The target is a glyoxalase-related protein domain-containing protein from Hyphomicrobiales, possibly a single domain of it. Its site is made of loops that mix aromatic, polar and charged side chains.

Target sequence: MSNISLPSLTDLKAEAKKLRAQASEAETPLSHSQALEQIAKRYGYRNWNVIAAAANQPKAGNRFYEGMRLSGHYLSQPFAGKVLKVQPTEQQGSYQLTILFDQPVDVVSFESFSAFRQRVSCTIGPDGTSPQQTSNGEPHMRLDL

Starting minibinder: PSEEEILKEVRKMQRELTQYLKEKLSEYEANGGFDEFELADILETYREMLIQFRQKVAALLNQ

Here is the predicted structure of the unmutated complex.
């Protein structure tokens, strides 16, 4: 299981926010930076900059990470973009991704109409494709991996 | 534009709207259904197409 030892950067920041709220309630207030430093020390890191860099690095065995750039086809339209959110699923090797496209993608192929999408969520299996297919048998999402 | 030309464009748009629904029904059957995100996206897309249909028909009738 990847990520067991170090939470995501988002989760670490959430822990710091909780710590700060607890300290305020106990009348021993912490600054934002003091809370971040305490979280870093909790996980055995020298300071916040070090743990933040470690949490933001690709981990061994992790296929997707927040901020990662990728390209592929969505509903048979080409795209390039970046990953905003990664959630593992119950199926091993499968992830739910939220992707922000660099440019809006027209997902309607009919001459008279257009529908643009720039932010999409999908499930990606081990082969880099979604399980759902278009009527032509093409996966809704196919990543260039 | 003549009435015949207007009707030709409207029929084309109607066929495209119908074809979209046919394609999504075919995907539903092939995939064993839609998840919540897919259904929402399909409904939003069709709604956008209907708004465009109304706008394009209004434009044709104002020429």
């Amino acid at each position: 299981m990847s990520n067991i030892s170090l939470p995501s950067l988002t989760d670490l920041k959430a822990e710091a926010k909780k710590l700060r709220a607890q300290a305020s309630e106990a009348e021993t207030p912490l600054s934002h930076s003091q809370a971040l430093e305490q979280i870093a020390k909790r996980y055995g890191y020298r300071n916040w900059n070090v743990i933040a860099a470690a949490a933001n690095q690709p981990k061994a065995g992790n296929r997707f990470y927040e901020g990662m750039r990728l390209s592929g086809h969505y509903l048979s339209q080409p795209f390039a973009g970046k990953v905003l959110k990664v959630q593992p699923t119950e199926q091993q090797g499968s992830y739910q991704l939220t992707i922000l496209f660099d440019q809006p993608v027209d997902v309607v192929s009919f001459e008279s109409f257009s529908a643009f999408r720039q932010r999409v969520s999908c499930t990606i299996g081990p082969d880099g494709t979604s399980p759902q297919q278009t009527s032509n048998g093409e996966p809704h999402m196919r990543l260039d991996l | 534009p003549s009435e015949e030309e207007i009707l030709k464009e409207v029929r084309k748009m109607q066929r495209e709207l119908t074809q979209y629904l046919k394609e999504k029904l075919s995907e539903y059957e092939a995939n064993g259904g839609f998840d919540e995100f897919e259904l929402a996206d399909i409904l939003e897309t069709y709604r956008e197409m209907l708004i465009q249909f109304r706008q394009k028909v209004a434009a044709l009738l104002n020429q």

Every structure and outcome here is computed, so each verdict reflects a modelled interface and not an experiment.

The binder has 63 residues, and any residue numbered higher belongs to the target. Initially, helix 1 lies against the target's Phe110 to Phe113 and reaches Gln132 to Ser135, while helix 2 meets Phe113 and Arg117.

What happens when the starting binder takes Lys12Arg and Glu16Asn, both in helix 1?

Prediction: The candidate scores far below the start. Arg12 keeps the positive charge but loses the salt bridge to the target's Glu111. Asn16 still rests against Phe110 and Phe113, without glutamate's hydrogen bonds to Ser112. Either loss could be responsible.

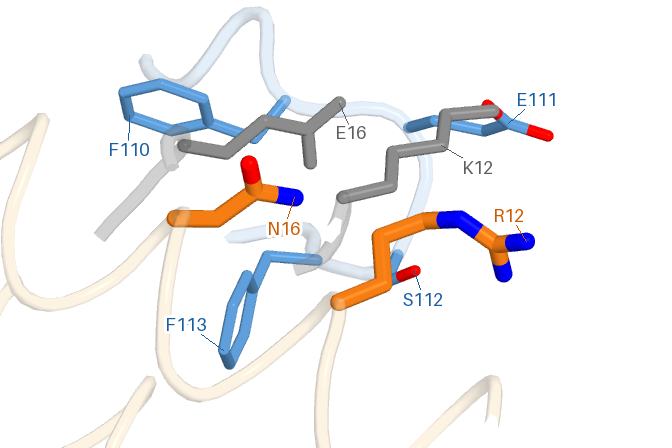
Lys12Arg and Glu16Asn beside Phe110 to Phe113, with old side chains gray, new ones orange and target residues blue. Each close-up shows one of several predicted models, with close polar atoms joined by dashes; a bond that most other predictions lack is treated as absent in the text.

How does the binder fare with two acids shortened, Glu23Asp in helix 1 and Asp41Ser in helix 2?

Prediction: It comes out about level, and the start remains the running best. Position 23 only grazes the target either way. Ser41 gives up a salt bridge to Arg117, a loss perhaps offset by new contacts from the binder's Phe37 and Glu38.

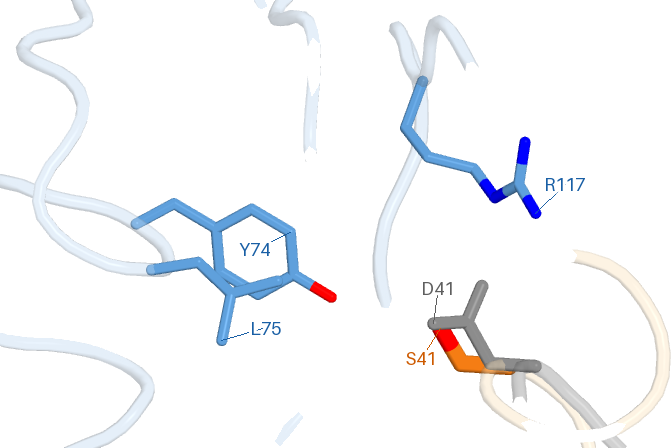
Asp41Ser near the target's Tyr74, Leu75 and Arg117.

What about Lys12Ser with Tyr20Leu, in helix 1?

Prediction: The pair is predicted to weaken binding. Leu20 contacts Phe110 as tyrosine does, while Ser12 exchanges the Glu111 salt bridge for a hydrogen bond to Ser112. The binder's Phe53 also leaves Phe113, so the missing charge pair is only one possible cause.

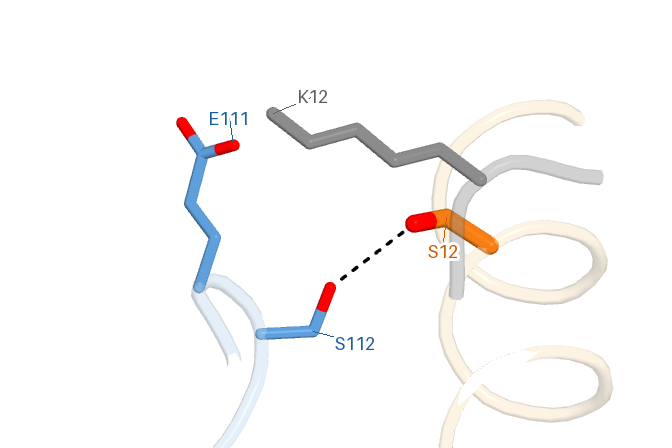
Lys12Ser with the target's Glu111 and Ser112.

Suppose helix 2 receives Asp41Glu and Thr45Ile. What follows?

Prediction: This candidate comes out ahead and becomes the running best, carrying both substitutions forward. Glu41 preserves the salt bridge to Arg117 with a longer side chain. Ile45 trades threonine's hydrogen bond to Arg117 for nonpolar contact with Ala115, and the binder's Glu38 gains a hydrogen bond to Gln132. Hydrophobic contact beside a retained charge pair plausibly helps, though neither substitution is tested alone.

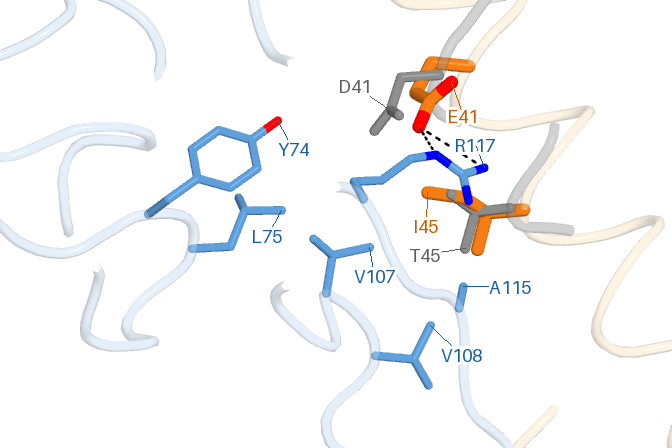
Asp41Glu and Thr45Ile among target residues including Val107, Ala115 and Arg117.

What does Glu23Asp do by itself?

Prediction: The calculation finds little difference, and the substitution is not kept. Both acids merely skim Phe110 and Ser135, which suggests that position 23 contributes little.

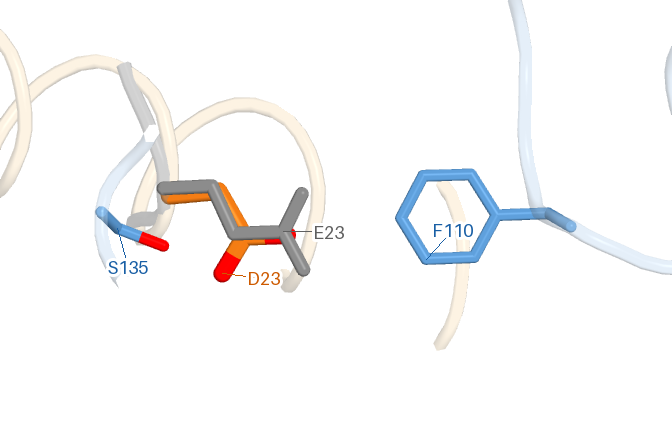
Glu23Asp near the target's Phe110 and Ser135.

Where do Lys12Asn and Glu27His, both in helix 1, leave the design?

Prediction: It falls far behind the running best. Asn12 hydrogen-bonds to Ser112 in place of the Glu111 salt bridge. His27 stays against Ser135 but loses Thr134 and the hydrogen bond to His140, while the binder's Asn31 and Glu38 lose hydrogen bonds too. Disturbing two polar patches at once may explain the size of the drop.

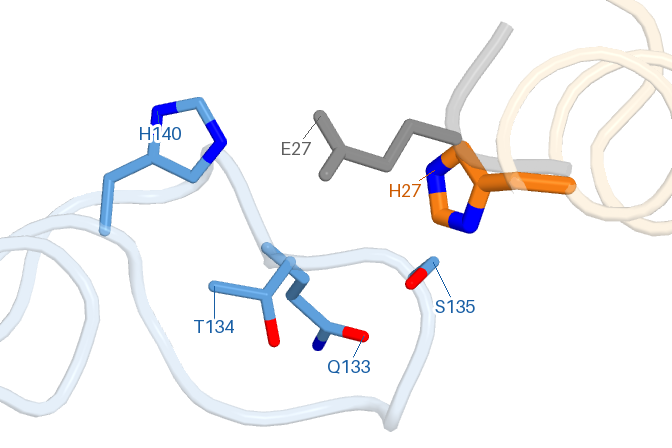
Glu27His beside the target's Gln133 to Ser135 and His140.

How does the interface respond to Phe53Thr and Lys56Glu in helix 2?

Prediction: The calculation disfavors the pair. The small Thr53 hardly reaches Phe113, where phenylalanine sits snugly, and Glu56 loses lysine's faint contact with Ser112. Reduced cover for Phe113 is a likely cost, although the charge reversal may also matter.

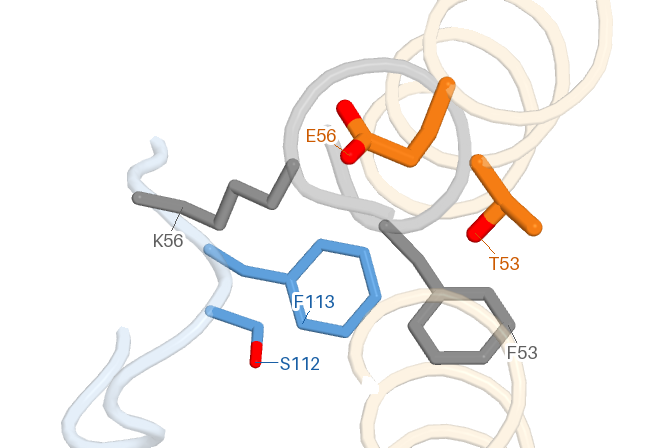
Phe53Thr and Lys56Glu with the target's Ser112 and Phe113.

What if a methionine on each helix turns polar, through Met13Ser and Met49Lys?

Prediction: The candidate scores far below the running best. Beforehand, Met13 lies against Ser112 and Phe113, and Met49 against Phe110 and Phe113. Afterwards the binder cannot be placed reliably, so its new contacts are unknown. Presumably a short hydroxyl group and a charged amine together make poor cover for these rings.

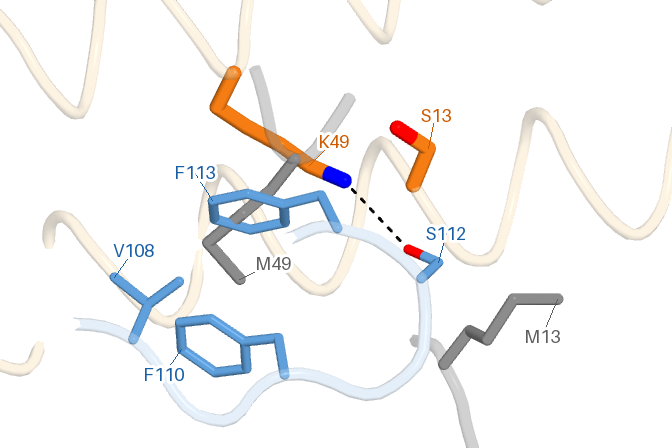
Met13Ser and Met49Lys near the target's Val108, Phe110, Ser112 and Phe113.

Does a longer side chain in helix 1, Ala30Lys, change anything?

Prediction: The result is about even, so alanine stays. Lys30 reaches Thr134 and Ser135, whereas Ala30 has no lasting contact. An added contact need not improve predicted binding.

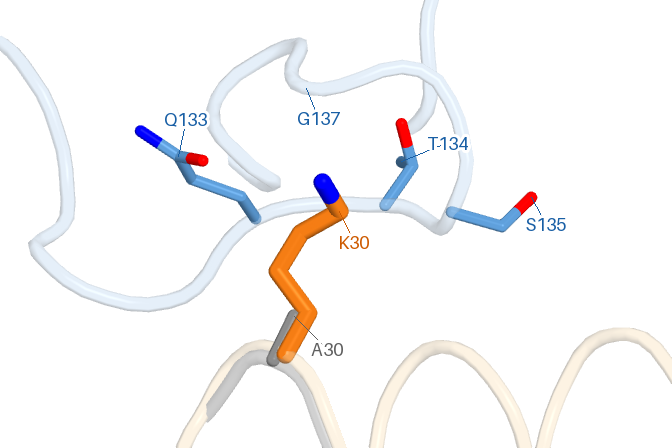
Ala30Lys beside the target's Gln133 to Ser135 and Gly137.

What comes of pairing Glu16Ile with Asn31Tyr along helix 1?

Prediction: Binding is predicted to weaken sharply. Ile16 still touches Phe110 and Phe113, but its hydrocarbon side chain cannot reproduce glutamate's hydrogen bonds to the Ser112 side chain and the backbone of Glu111 and Ser112. Tyr31 leans on Gln133 without asparagine's hydrogen bond to that residue's backbone.

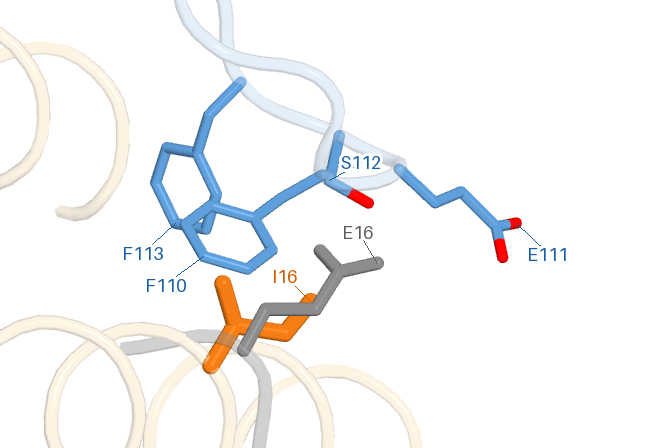
Glu16Ile against the target's Phe110 to Phe113.

How do Glu41Val and Met49Phe play out in helix 2?

Prediction: They come out behind. Val41 touches Leu75 and Arg117 but cannot form the salt bridge, and Phe49 keeps Phe113 while losing Phe110. The binder also shifts, taking its Glu16 and Leu17 off Phe113. The lost charge, the more rigid ring or both may be to blame.

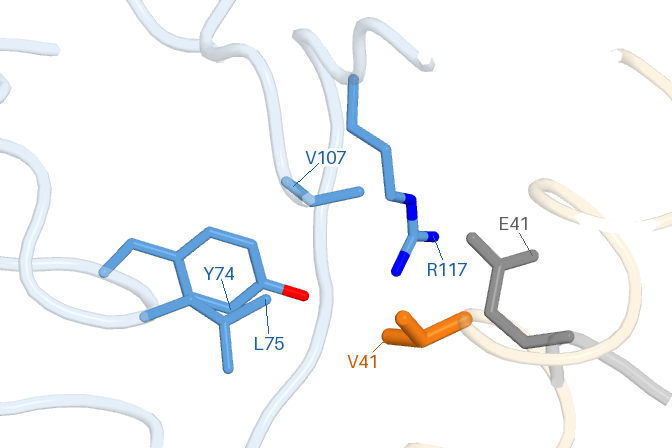
Glu41Val among the target's Tyr74, Leu75, Val107 and Arg117.

And what does Asn31Tyr do alone?

Prediction: It scores below the running best. The ring settles against Pro131 and Gln132, apparently a poor exchange for the hydrogen bond to the Gln133 backbone. The drop is smaller than in combination with Glu16Ile, suggesting that isoleucine carries its own cost.

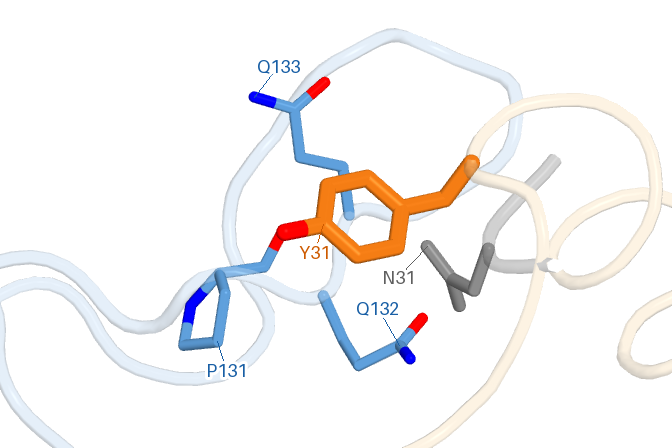
Asn31Tyr beside the target's Pro131, Gln132 and Gln133.

The binder's Glu16 sits near the target's Glu111, so what does reversing its charge with Glu16Arg do?

Prediction: The substitution is strongly disfavored by the calculation. Arg16 forms a salt bridge with Glu111 and still touches both phenylalanines, but the hydrogen bonds to Ser112 and the loop backbone disappear. Accepting those bonds seems to matter more than complementing the nearby charge.

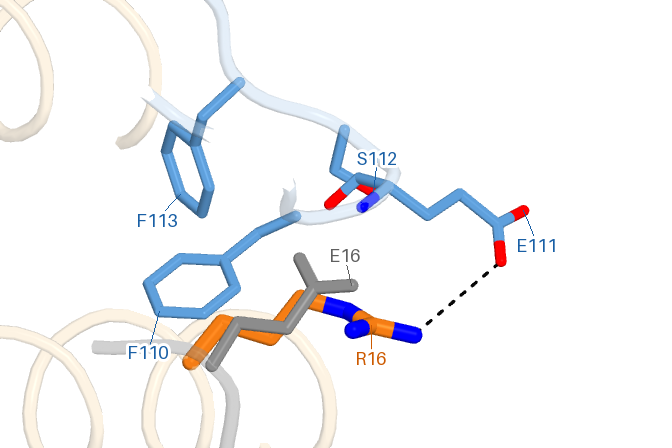
Glu16Arg with the target's Phe110 to Phe113.

What about lysine there, Glu16Lys, together with Gln19Tyr one turn along?

Prediction: This candidate lands far behind the running best. Lys16 contacts Phe110, Glu111 and Phe113 with none of glutamate's hydrogen bonds, and Tyr19 loses glutamine's contact with Phe110. That fits the pattern at position 16, though tyrosine may add to the loss.

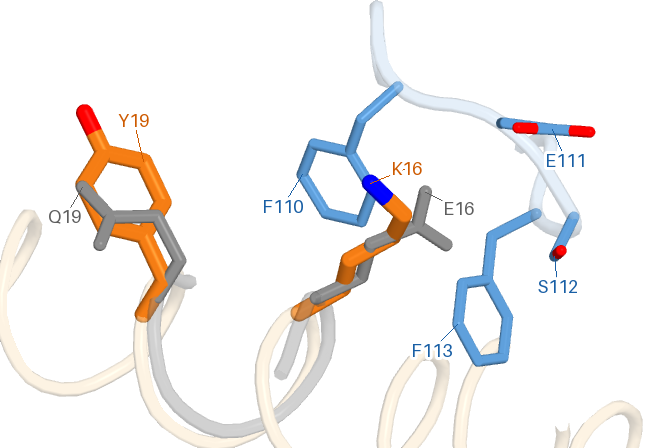
Glu16Lys and Gln19Tyr near the target's Phe110 to Phe113.

What is the effect of neutralizing two acids in helix 2, with Glu38Met and Glu48Asn?

Prediction: The calculation points to weaker binding. Met38 moves from Gln132 to His140, giving up a hydrogen bond, and the binder's Glu27 loses its own to His140. Asn48 only brushes Ser114, and the vanished salt bridge to Arg117 is a plausible cost.

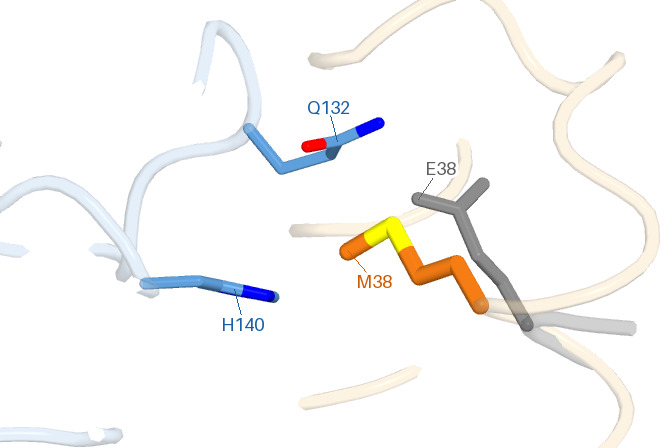
Glu38Met with the target's Gln132 and His140.

How does Phe37Lys, which swaps a ring for a charge in helix 2, compare?

Prediction: It is predicted to strengthen binding and becomes the running best. Neither side chain makes lasting contact with the target, so the contacts do not explain the gain.

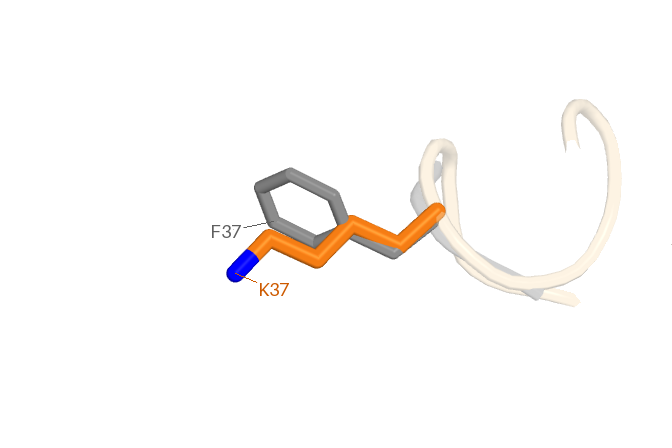
Phe37Lys, with no target residue close enough to be drawn.

The best design overall combines Phe37Lys, Asp41Glu and Thr45Ile. It scores far above the start, with a confidently predicted interface.

Final sequence: PSEEEILKEVRKMQRELTQYLKEKLSEYEANGGFDEKELAEILEIYREMLIQFRQKVAALLNQ

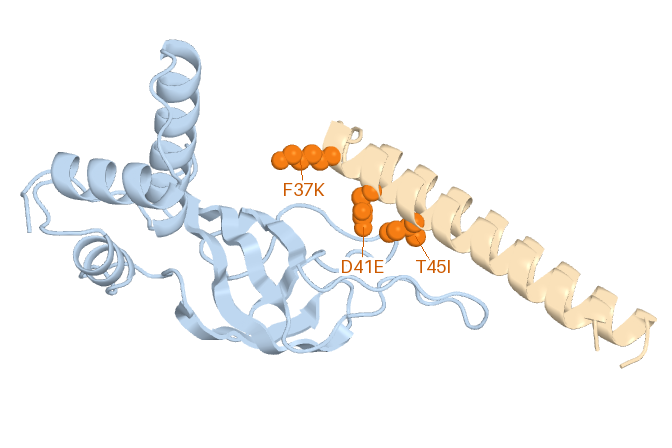
The final complex, with the target pale blue, the binder pale orange and side chains that differ from the start as orange spheres.

What, then, does this target want from a binder? The predictions favor large, mostly nonpolar side chains around its Phe110 and Phe113, supplied by the binder's Met13, Leu17, Tyr20, Met49 and Phe53, with Gln19 and Gln52 alongside. They favor glutamate at 16 to accept hydrogen bonds from that loop, lysine at 12 to pair with Glu111, and asparagine at 31 to bond to the Gln133 backbone, with Glu27 against Thr134 and Ser135. On helix 2, the preferred arrangement has acids at 41 and 48 pairing with Arg117, Ile45 against Val107 and Ala115, and lysine at 37.

Positions 23 and 30 tolerate the substitutions tried. The predictions argue against small or charged replacements in the nonpolar cluster around Phe113, and against trading the hydrogen bonds of Glu16 or Asn31 for bulk or a new salt bridge.